# Mutating a minibinder against a bacterial abasic site processing protein

The target is a bacterial abasic site processing protein: MCNEYRLERSLDELLQEFSQLRIPLEWEGGAPNLEPRVSIRPTDRAPVIVGQDGAAVLKQLAWGFPRPKGGPVINFRSEGRQFPNGRCLIPADGFYEFTGTKSPKSKWLFEGAEGPLFAIAGLIREDRFTMLTCAPGPDIAPYHDRQIVILPKKDWAAWLGPPEEQPPIGPLPAGSLTVTQVR

The starting design is a helical minibinder of 93 residues: SNVEEWKKFMRLYVDDIFDLFGLLDELLEDYEDLDVEEARAIIEFLIKKFKKIKVSKKEAEEIKEAVEKLKEIAKRKGDDLEKELQELYDLFN

A model of the two together, with the target as the first chain:
């Protein structure tokens, strides 16, 4: 289960990427302050991106649906499902997985092989977000039995678009992610 | 008991059929962590929402199976939830 990710990309880097994809990226009010975040954890506020009227709108929301017992809902299984309401992109440039049964666990950083920025498929309810998960692809399988859904850039516009245009979701091909042990 | 907190959570964060299946699964997995009034509140919410939603034949069978498991768990713990669980089951007959 992913419970920690990284976003060290600046607002300008997000703007550049969305411009290259011909997706206007907007926000409400003044320009958001996106300080580099080496560690984003459940309940932290973080940038998410939703579709609105042909544009992508950046918001800052807290991670996890606030369940009364058992901790926040930070992940949601996606296999065989459609998500008509609340789809969002969660920008990231790394995520962490942990292995081992003894504390401190080994900590592994996963990064995109073709560039720093990728997007996790997410859902918004109210003022909170959660991440979609799937069965692990080849790069993740040695480390965990689930992975976050990472959307290829070609699918970002469709994910932000109308419910009936949901792109295929699932693990990425082998070689899409690199891994580094960081603890 | 966190009955009112559960009612608020469900009203705000449990909306579509996928959320309802998720809530049902968590009720099964975490039943031991709930008092009977919390469990009742969740079951009553599921009844209310599933009355308004059409499900496939496959989905109906999955829900009935989950309810049968909940009946066994509740009976084993001595929780008086038979009426509510039967009502939920009967929505899919």
């Amino acid at each position: 289960m992913c419970n920690e990710y990284r976003l060290e990309r600046s607002l300008d880097e997000l703007l550049q990427e969305f411009s290259q994809l011909r997706i206007p990226l907007e926000w409400e009010g003044g320009a958001p302050n996106l300080e580099p975040r080496v560690s984003i954890r459940p309940t932290d506020r973080a940038p998410v991106i939703v579709g609105q009227d042909g544009a992508a709108v950046l918001k800052q929301l807290a991670w996890g649906f606030p369940r009364p017992k058992g901790g926040p809902v930070i992940n949601f299984r996606s296999e065989g499902r459609q998500f008509p309401n609340g789809r969002c992109l969660i920008p990231a440039d790394g995520f962490y997985e942990f292995t081992g049964t003894k504390s401190p666990k080994s900590k592994w950083l996963f990064e995109g092989a073709e560039g720093p920025l990728f997007a996790i498929a997410g859902l918004i309810r109210e003022d909170r977000f959660t991440m979609l998960t799937c069965a692990p692809g080849p790069d993740i399988a040695p480390y965990h039995d689930r992975q976050i859904v990472i959307l290829p850039k070609k699918d970002w516009a469709a994910w932000l678009g109308p419910p009936e245009e949901q792109p295929p979701i699932g693990p990425l091909p082998a070689g899409s992610l690199t891994v580094t042990q960081v603890r | 008991s966190n009955v009112e907190e559960w009612k608020k959570f469900m009203r705000l964060y449990v909306d579509d059929i996928f959320d309802l299946f998720g809530l049902l699964d968590e009720l099964l997995e975490d039943y031991e962590d709930l008092d009977v009034e919390e469990a009742r509140a969740i079951i009553e919410f599921l009844i209310k929402k599933f009355k308004k939603i059409k499900v496939s034949k496959k989905e109906a069978e999955e829900i009935k199976e989950a309810v049968e498991k909940l009946k066994e768990i509740a009976k084993r713990k001595g929780d008086d939830l038979e009426k509510e669980l039967q009502e939920l089951y009967d929505l899919f007959n």

The site is made of loops and a few strand residues. One target loop runs from Phe65 through Pro66, Arg67 and Pro68 to Lys69, and binder helix 1 lays Trp6, Phe9 and Tyr13 along it. The target also presents nonpolar Val73 and Phe76, a largely polar stretch from Arg77 to Asn85, and a charged segment from Arg125 to Arg128.

All the structures and effects on binding described here are computed predictions, and none has been measured at the bench. Each mutant of the binder is built on the best design so far, the baseline, and compared with it.

## Tyr13Leu/Lys49Gln

Binder Tyr13 rests against target Phe65, Pro66, Arg125, Glu126 and Arg128, while Lys49, in helix 3, makes no consistent contact. Computed against the baseline, the pair is strongly negative for binding and is dropped.

The mutant cannot be placed reliably, so there are no new contacts to read. I suspect position 13, since leucine lacks the reach and flat face with which tyrosine spans separate target segments, but the mutations are not tested apart.

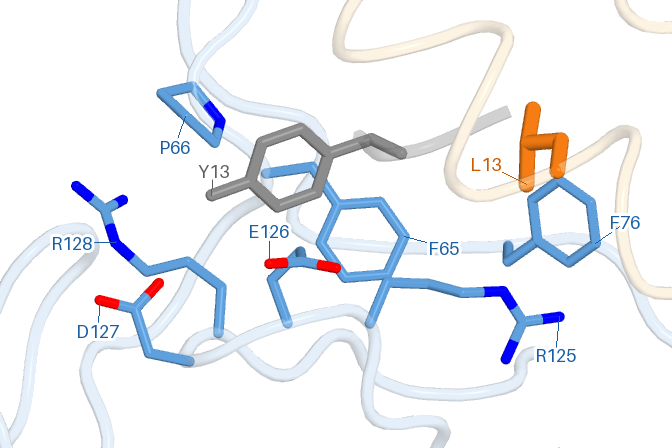
Tyr13Leu on the baseline pose near target Phe65, Pro66 and Arg125, with the old side chain gray, the new one orange and target residues blue. Each close-up shows one of several predicted models, with close polar atoms joined by dashes; only those that persist from model to model count as bonds in the text.

## Tyr13Asn/Ala39Lys

The same tyrosine now becomes a small amide, and Ala39, off the interface in helix 3, becomes lysine. The predicted outcome is a severely destabilized complex, so the starting design stays.

Again no dependable pose emerges. With different companion mutations, a nonpolar and a polar replacement both fare badly, which points to the missing ring as the common cause.

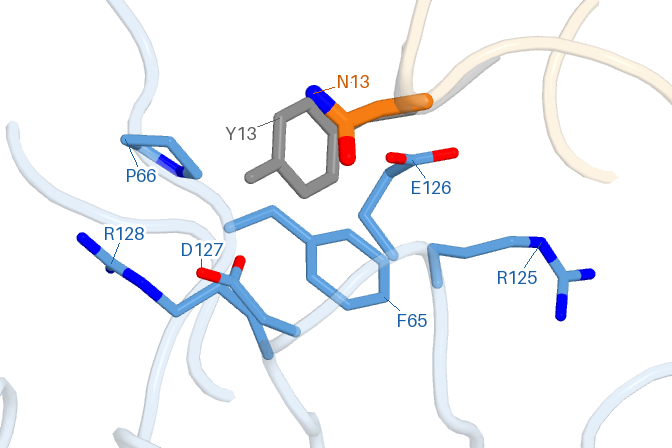
Tyr13Asn on the baseline pose, among target Phe65, Pro66, Arg125, Glu126 and Arg128.

## Glu26Ile/Glu59Gln

Glu26, in binder helix 2, forms a salt bridge with target Arg67, and Glu59, in helix 4, has no regular partner. Predicted binding strength is much higher than for the baseline, and both mutations are carried forward.

Ile26 now packs against target Val73, and Gln59 grazes Gly80. Elsewhere, binder Asn2 reaches target Pro68, Asp16 meets Pro84, and Glu62 pairs with Arg81. A nonpolar contact may be worth more here than the old ion pair, though either mutation could be contributing.

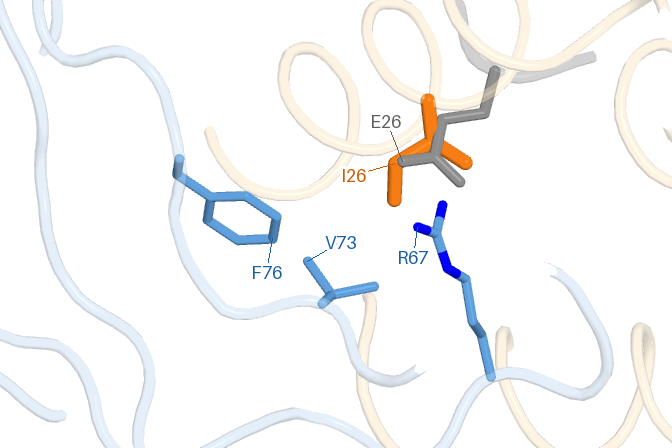
Glu26Ile with target Arg67, Val73 and Phe76.

## Phe9Asp

Phe9, in binder helix 1, lies along the target loop from Phe65 to Pro68 and also touches Val73. Aspartate computes as strongly unfavorable for binding and is not kept.

The binder no longer has a trustworthy placement. Aromatic rings pack well against prolines, whereas a short carboxylate would probably cover little of this surface and be costly to strip of water.

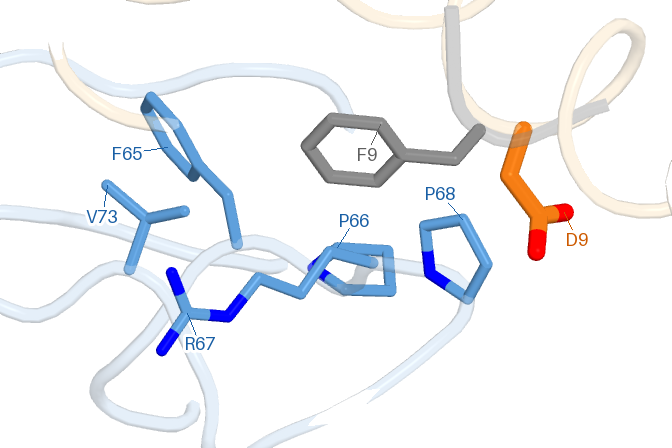
Phe9Asp beside target Phe65 to Pro68 and Val73.

## Glu38Gln

Binder Glu38 reaches from helix 3 to lie against target Lys69 in a salt bridge. The mutation is predicted to destabilize the complex, and glutamate stays.

Gln38 has no lasting hold on the target. Binder Asn2 also leaves target Pro68, while Phe18 picks up Pro84. Since glutamine is nearly the same size as glutamate, the lost charge is the likeliest cost in this background.

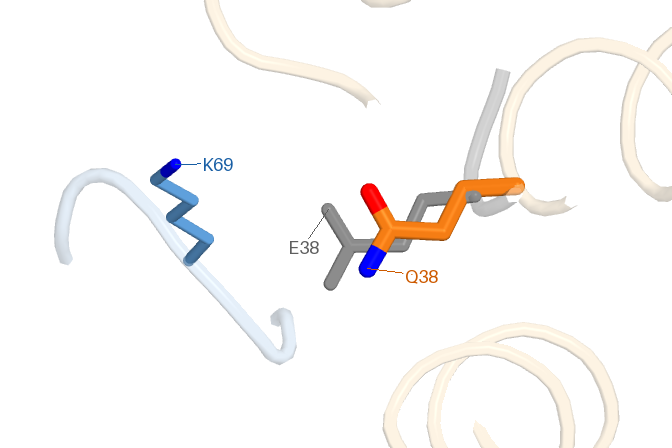
Glu38Gln with target Lys69.

## Leu12Phe/Phe21Met

Leu12, in helix 1, touches target Glu126, and Phe21, in helix 2, leans on target Arg81. Modelled binding seems weaker than for the baseline, so neither mutation is retained.

Phe12 keeps the Glu126 contact without adding another, and Met21 only brushes Arg81. Losing an aromatic face against arginine is a plausible cost, although the extra bulk at position 12 could also matter.

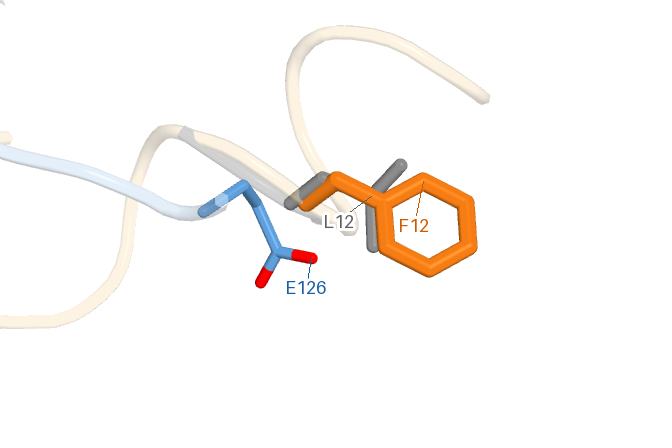
Leu12Phe with target Glu126.

## Asp15Asn

Asp15, in the binder loop between helices 1 and 2, makes only glancing contact with target Asn85 and Arg125. Computed against the baseline, asparagine is positive for binding and is adopted.

Asn15 settles against Arg125. One might expect an acid to be preferred beside arginine, but this aspartate forms no salt bridge. With binder Asp16 and Asp19 close by, a neutral amide may relieve a crowding of negative charge.

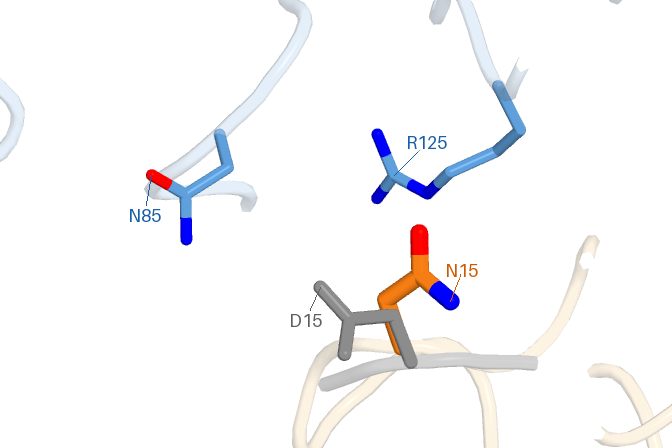
Asp15Asn with target Asn85 and Arg125.

## Phe9Tyr/Phe18Gly

Binder Phe9 covers target Phe65 to Pro68 and Val73, while Phe18, early in helix 2, contacts Arg81, Gln82 and Phe83. Together the mutations stabilize the predicted complex, and this mutant becomes the baseline.

Tyr9 still covers Phe65 to Pro68, though neither it nor Ile26 now reaches Val73. Gly18 makes a backbone-to-backbone hydrogen bond with target Gln82, and binder Gln59 also bonds to that residue. Removing the side chain at 18 may let the main chains approach, but I cannot separate that from the effect of the new hydroxyl at 9.

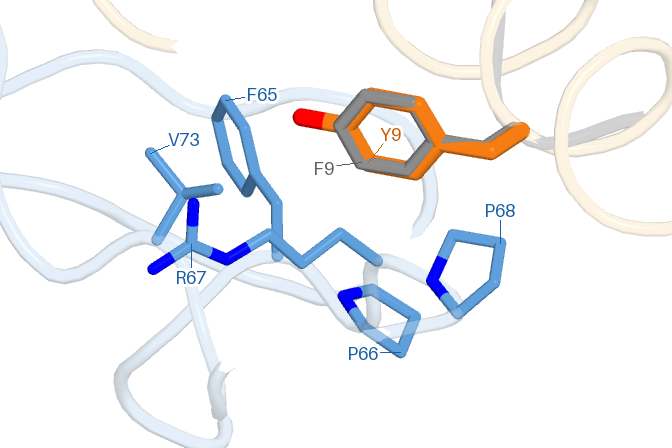
Phe9Tyr beside target Phe65 to Pro68 and Val73.

## Phe21Tyr

This mutation adds a hydroxyl to the binder ring that rests on target Arg81. Predicted binding strength is about level with the baseline, which keeps its phenylalanine.

Tyr21 sits on the same arginine. Binder Asp16 loses its packing against target Asn85, and Gln59 its hydrogen bond to the Gly80 backbone, at no evident net cost. Either ring appears to serve.

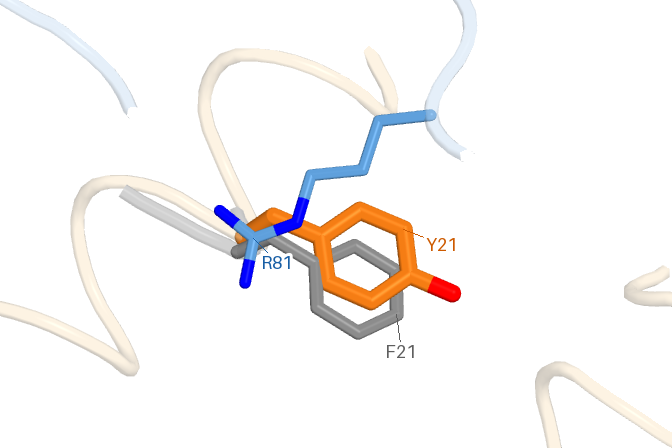
Phe21Tyr with target Arg81.

## Phe21Trp/Asp25Glu

Both of these helix 2 residues engage target Arg81, Phe21 by packing and Asp25 through a salt bridge. Enlarging them together computes as negative for binding, and the baseline stands.

Trp21 and Glu25 preserve those interactions, and Glu25 also touches target Arg77, but binder Gln59 loses its hydrogen bond to Gln82. The larger side chains may nudge this edge of the interface out of register, with neither clearly to blame.

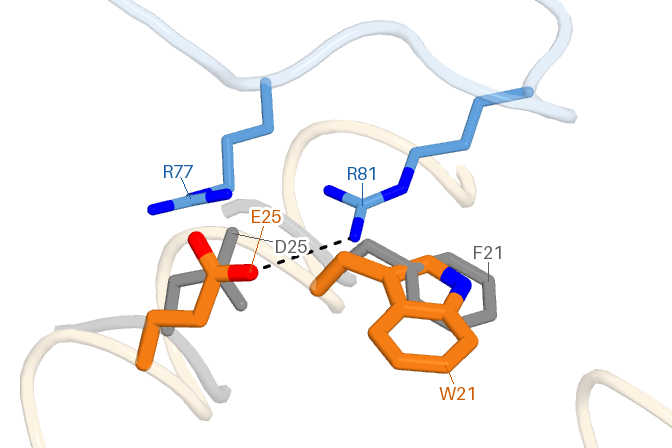
Phe21Trp/Asp25Glu with target Arg77 and Arg81.

## Asn2Ile/Glu38Gln

Asn2, near the binder's amino terminus, touches target Pro68, and Glu38 pairs with target Lys69. The predicted stability of the complex is essentially unchanged, and the mutant is not taken up.

Ile2 stays on Pro68, while Gln38 only skims Lys69. Binder Asp25 gains a salt bridge to target Arg77, and Ile26 returns to Val73. Glu38Gln alone was unfavorable earlier, so either isoleucine and these contacts compensate, or the Lys69 bridge matters less in this baseline.

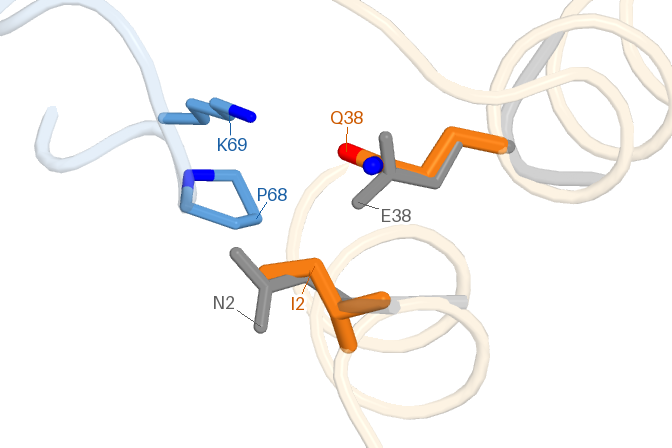
Asn2Ile/Glu38Gln with target Pro68 and Lys69.

## Asp19Met

Asp19, in binder helix 2, forms a salt bridge with target Arg125. With methionine, binding is predicted to be stronger than for the baseline, and the mutation is kept.

Met19 packs against target Phe65 and Phe76. Binder Asn15 now lies against Arg125 and hydrogen-bonds to it, and Ile26 regains Val73, while Tyr13 loses its packing on Arg128 and Asp16 its packing on Asn85. The flexible nonpolar chain probably covers aromatic surface that aspartate could not use, and Arg125 still has polar partners in Asn15 and Asp16.

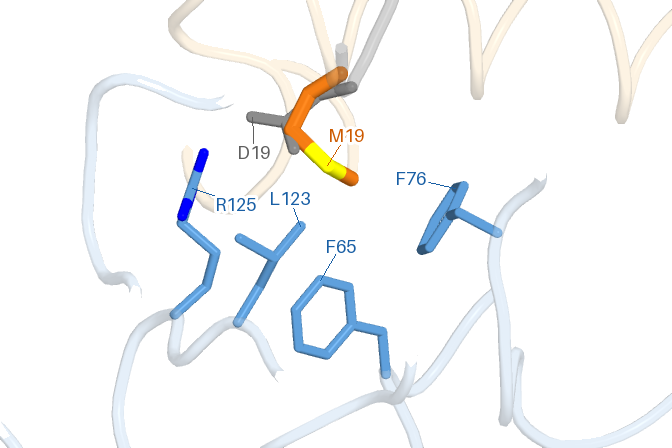
Asp19Met with target Phe65, Phe76, Leu123 and Arg125.

## Asp16Ser

From the binder loop, Asp16 touches target Pro84, hydrogen-bonds to the backbone and side chain of Asn85, and forms a salt bridge with Arg125. Serine computes as unfavorable for binding and is set aside.

Ser16 keeps only the Pro84 contact. Binder Tyr13, Ile17 and Met19 gain packing on target Arg128, Gln82 and Arg125 respectively, and Ile26 slips off Val73. The added packing apparently cannot replace the carboxylate's polar network.

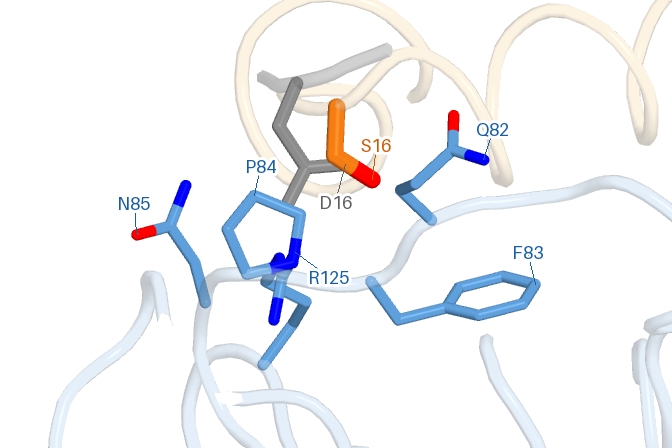
Asp16Ser with target Gln82 to Asn85 and Arg125.

## Asp16Trp/Ile26His

Here binder Asp16, which links target Asn85 and Arg125, becomes a bulky aromatic, and Ile26, on target Val73, becomes histidine. The modelled complex is greatly destabilized, and both mutations are discarded.

No reliable pose is available to inspect. Tryptophan probably fits poorly into the aspartate's polar niche, and histidine may be a poorer partner for valine, but their shares of the damage are unknown.

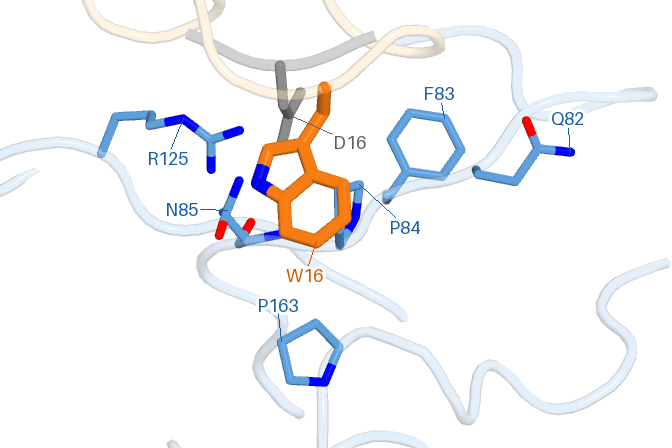
Asp16Trp on the baseline pose, near target Gln82 to Asn85, Arg125 and Pro163.

## Asp16Val

This mutant changes only Asp16, putting a small branched hydrocarbon where the acid meets target Pro84, Asn85 and Arg125. Expected binding strength falls far below that of the baseline, so aspartate remains.

The binder's position becomes uncertain. Valine fares worse than serine, perhaps because it offers no side-chain hydrogen bonding and its branching also constrains the loop.

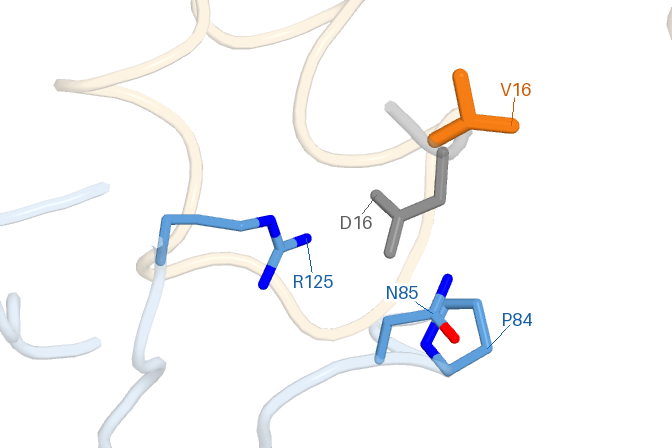
Asp16Val on the baseline pose, with target Pro84, Asn85 and Arg125.

## Gly22Ile/Asp25Glu

In binder helix 2, Gly22 lies just within reach of target Phe76 and Arg81, and Asp25 bridges Arg77 and Arg81. Computed against the baseline, the pair is strongly negative for binding and is dropped.

Ile22 does pack against Phe76, but Glu25 holds only Arg81. Farther away, binder Trp6 loses target Arg67, Tyr9 loses Phe65, and Ile26 loses Val73. This suggests that bulk at 22 props the helix away from the target, although Asp25Glu, present in an earlier unfavorable pair, may share responsibility.

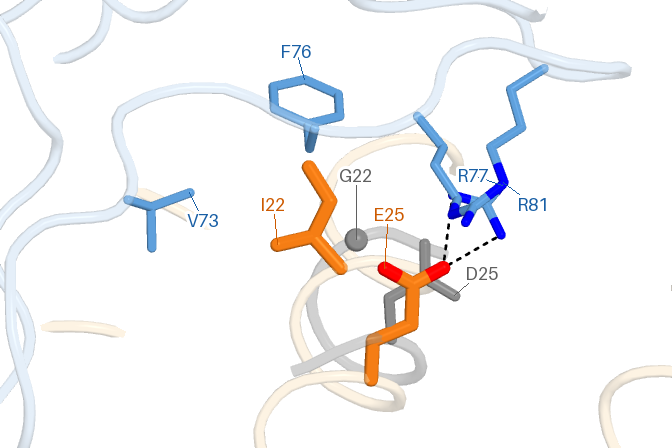
Gly22Ile/Asp25Glu with target Val73, Phe76, Arg77 and Arg81.

## Asp16Glu/Asp25Ala

Binder Asp16 grows by a methylene where it meets target Asn85 and Arg125, and Asp25 gives up the carboxylate that pairs with Arg77 and Arg81. The prediction is a much less stable complex, and the baseline is retained.

This mutant has no convincing placement. Alanine cannot form the arginine bridges, and glutamate may be too long for the geometry at 16, so either or both could explain the result.

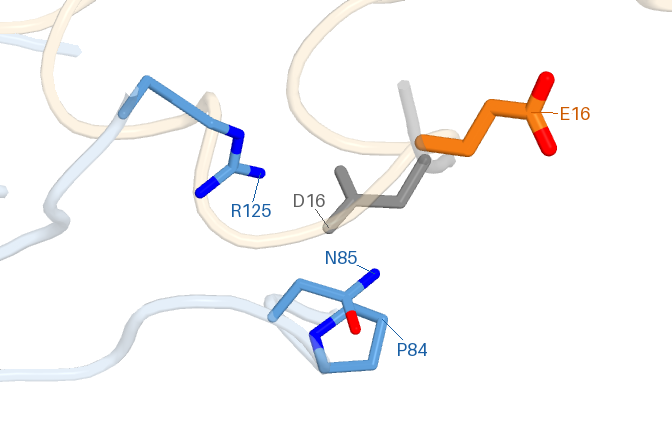
Asp16Glu on the baseline pose, with target Pro84, Asn85 and Arg125.

## Trp6Ser/Tyr9Asp

In binder helix 1, Trp6 rests on target Arg67 and Pro68, and Tyr9 spans Phe65 to Pro68. Predicted binding is far weaker than for the baseline, and neither mutation is kept.

The binder shifts on the target, with Ser6 disengaged and Asp9 touching only Pro66. Binder Glu5, Leu12 and Tyr13 lose their packing on Pro68, Glu126 and Phe65, while Met10, Glu38 and Ile42 find Pro66, Arg67 and Pro68. As Phe9Asp also suggests, aromatic packing on this loop probably holds helix 1 in place.

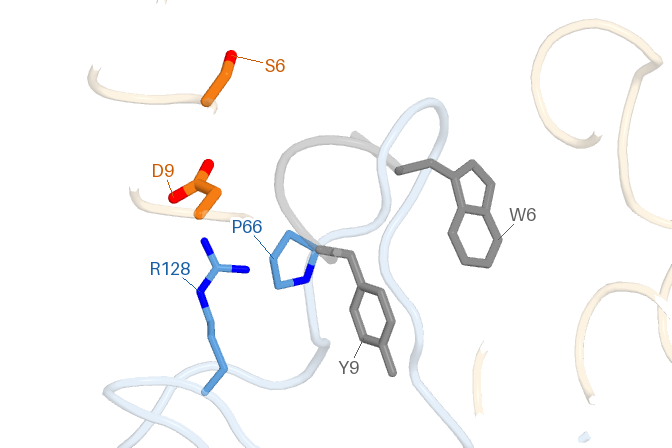
Trp6Ser/Tyr9Asp with the baseline binder laid onto the mutant's pose, showing target Pro66 and Arg128.

## The best design and what the target wants

The best design is the one that emerges from Asp19Met: SNVEEWKKYMRLYVNDIGMLFGLLDILLEDYEDLDVEEARAIIEFLIKKFKKIKVSKKQAEEIKEAVEKLKEIAKRKGDDLEKELQELYDLFN

It carries Phe9Tyr/Asp15Asn/Phe18Gly/Asp19Met/Glu26Ile/Glu59Gln. Its interface is modelled with confidence, and it is predicted to bind far better than the start.

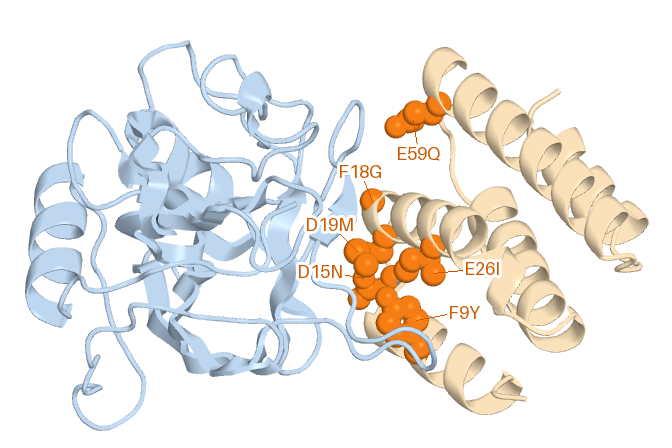
The final complex, with the target pale blue, the binder pale orange and the side chains that differ from the start as orange spheres.

The predictions favor an aromatic face on binder helix 1, with Trp6, phenylalanine or tyrosine at 9, and Tyr13 covering the target loop from Phe65 to Pro68. On helix 2 they favor methionine at 19 against target Phe65 and Phe76, and phenylalanine or tyrosine at 21 against Arg81. Isoleucine at 26 by target Val73, and glycine at 18 and glutamine at 59 by target Gln82, also belong to the preferred design, though each arrived with another mutation.

The target's basic residues seem to reward acids only where they are well placed. Binder Asp16, linking target Asn85 and Arg125, is the clearest case, while neighboring position 15 does better as neutral asparagine. Asp25 facing Arg77 and Arg81, and Glu38 facing Lys69, look worth keeping on less clean evidence.

The predictions disfavor removing the helix 1 rings, replacing Asp16, and enlarging positions 22 and 25 together. They also argue against preserving every salt bridge, since the best design gives up those at 19 and 26 for nonpolar packing.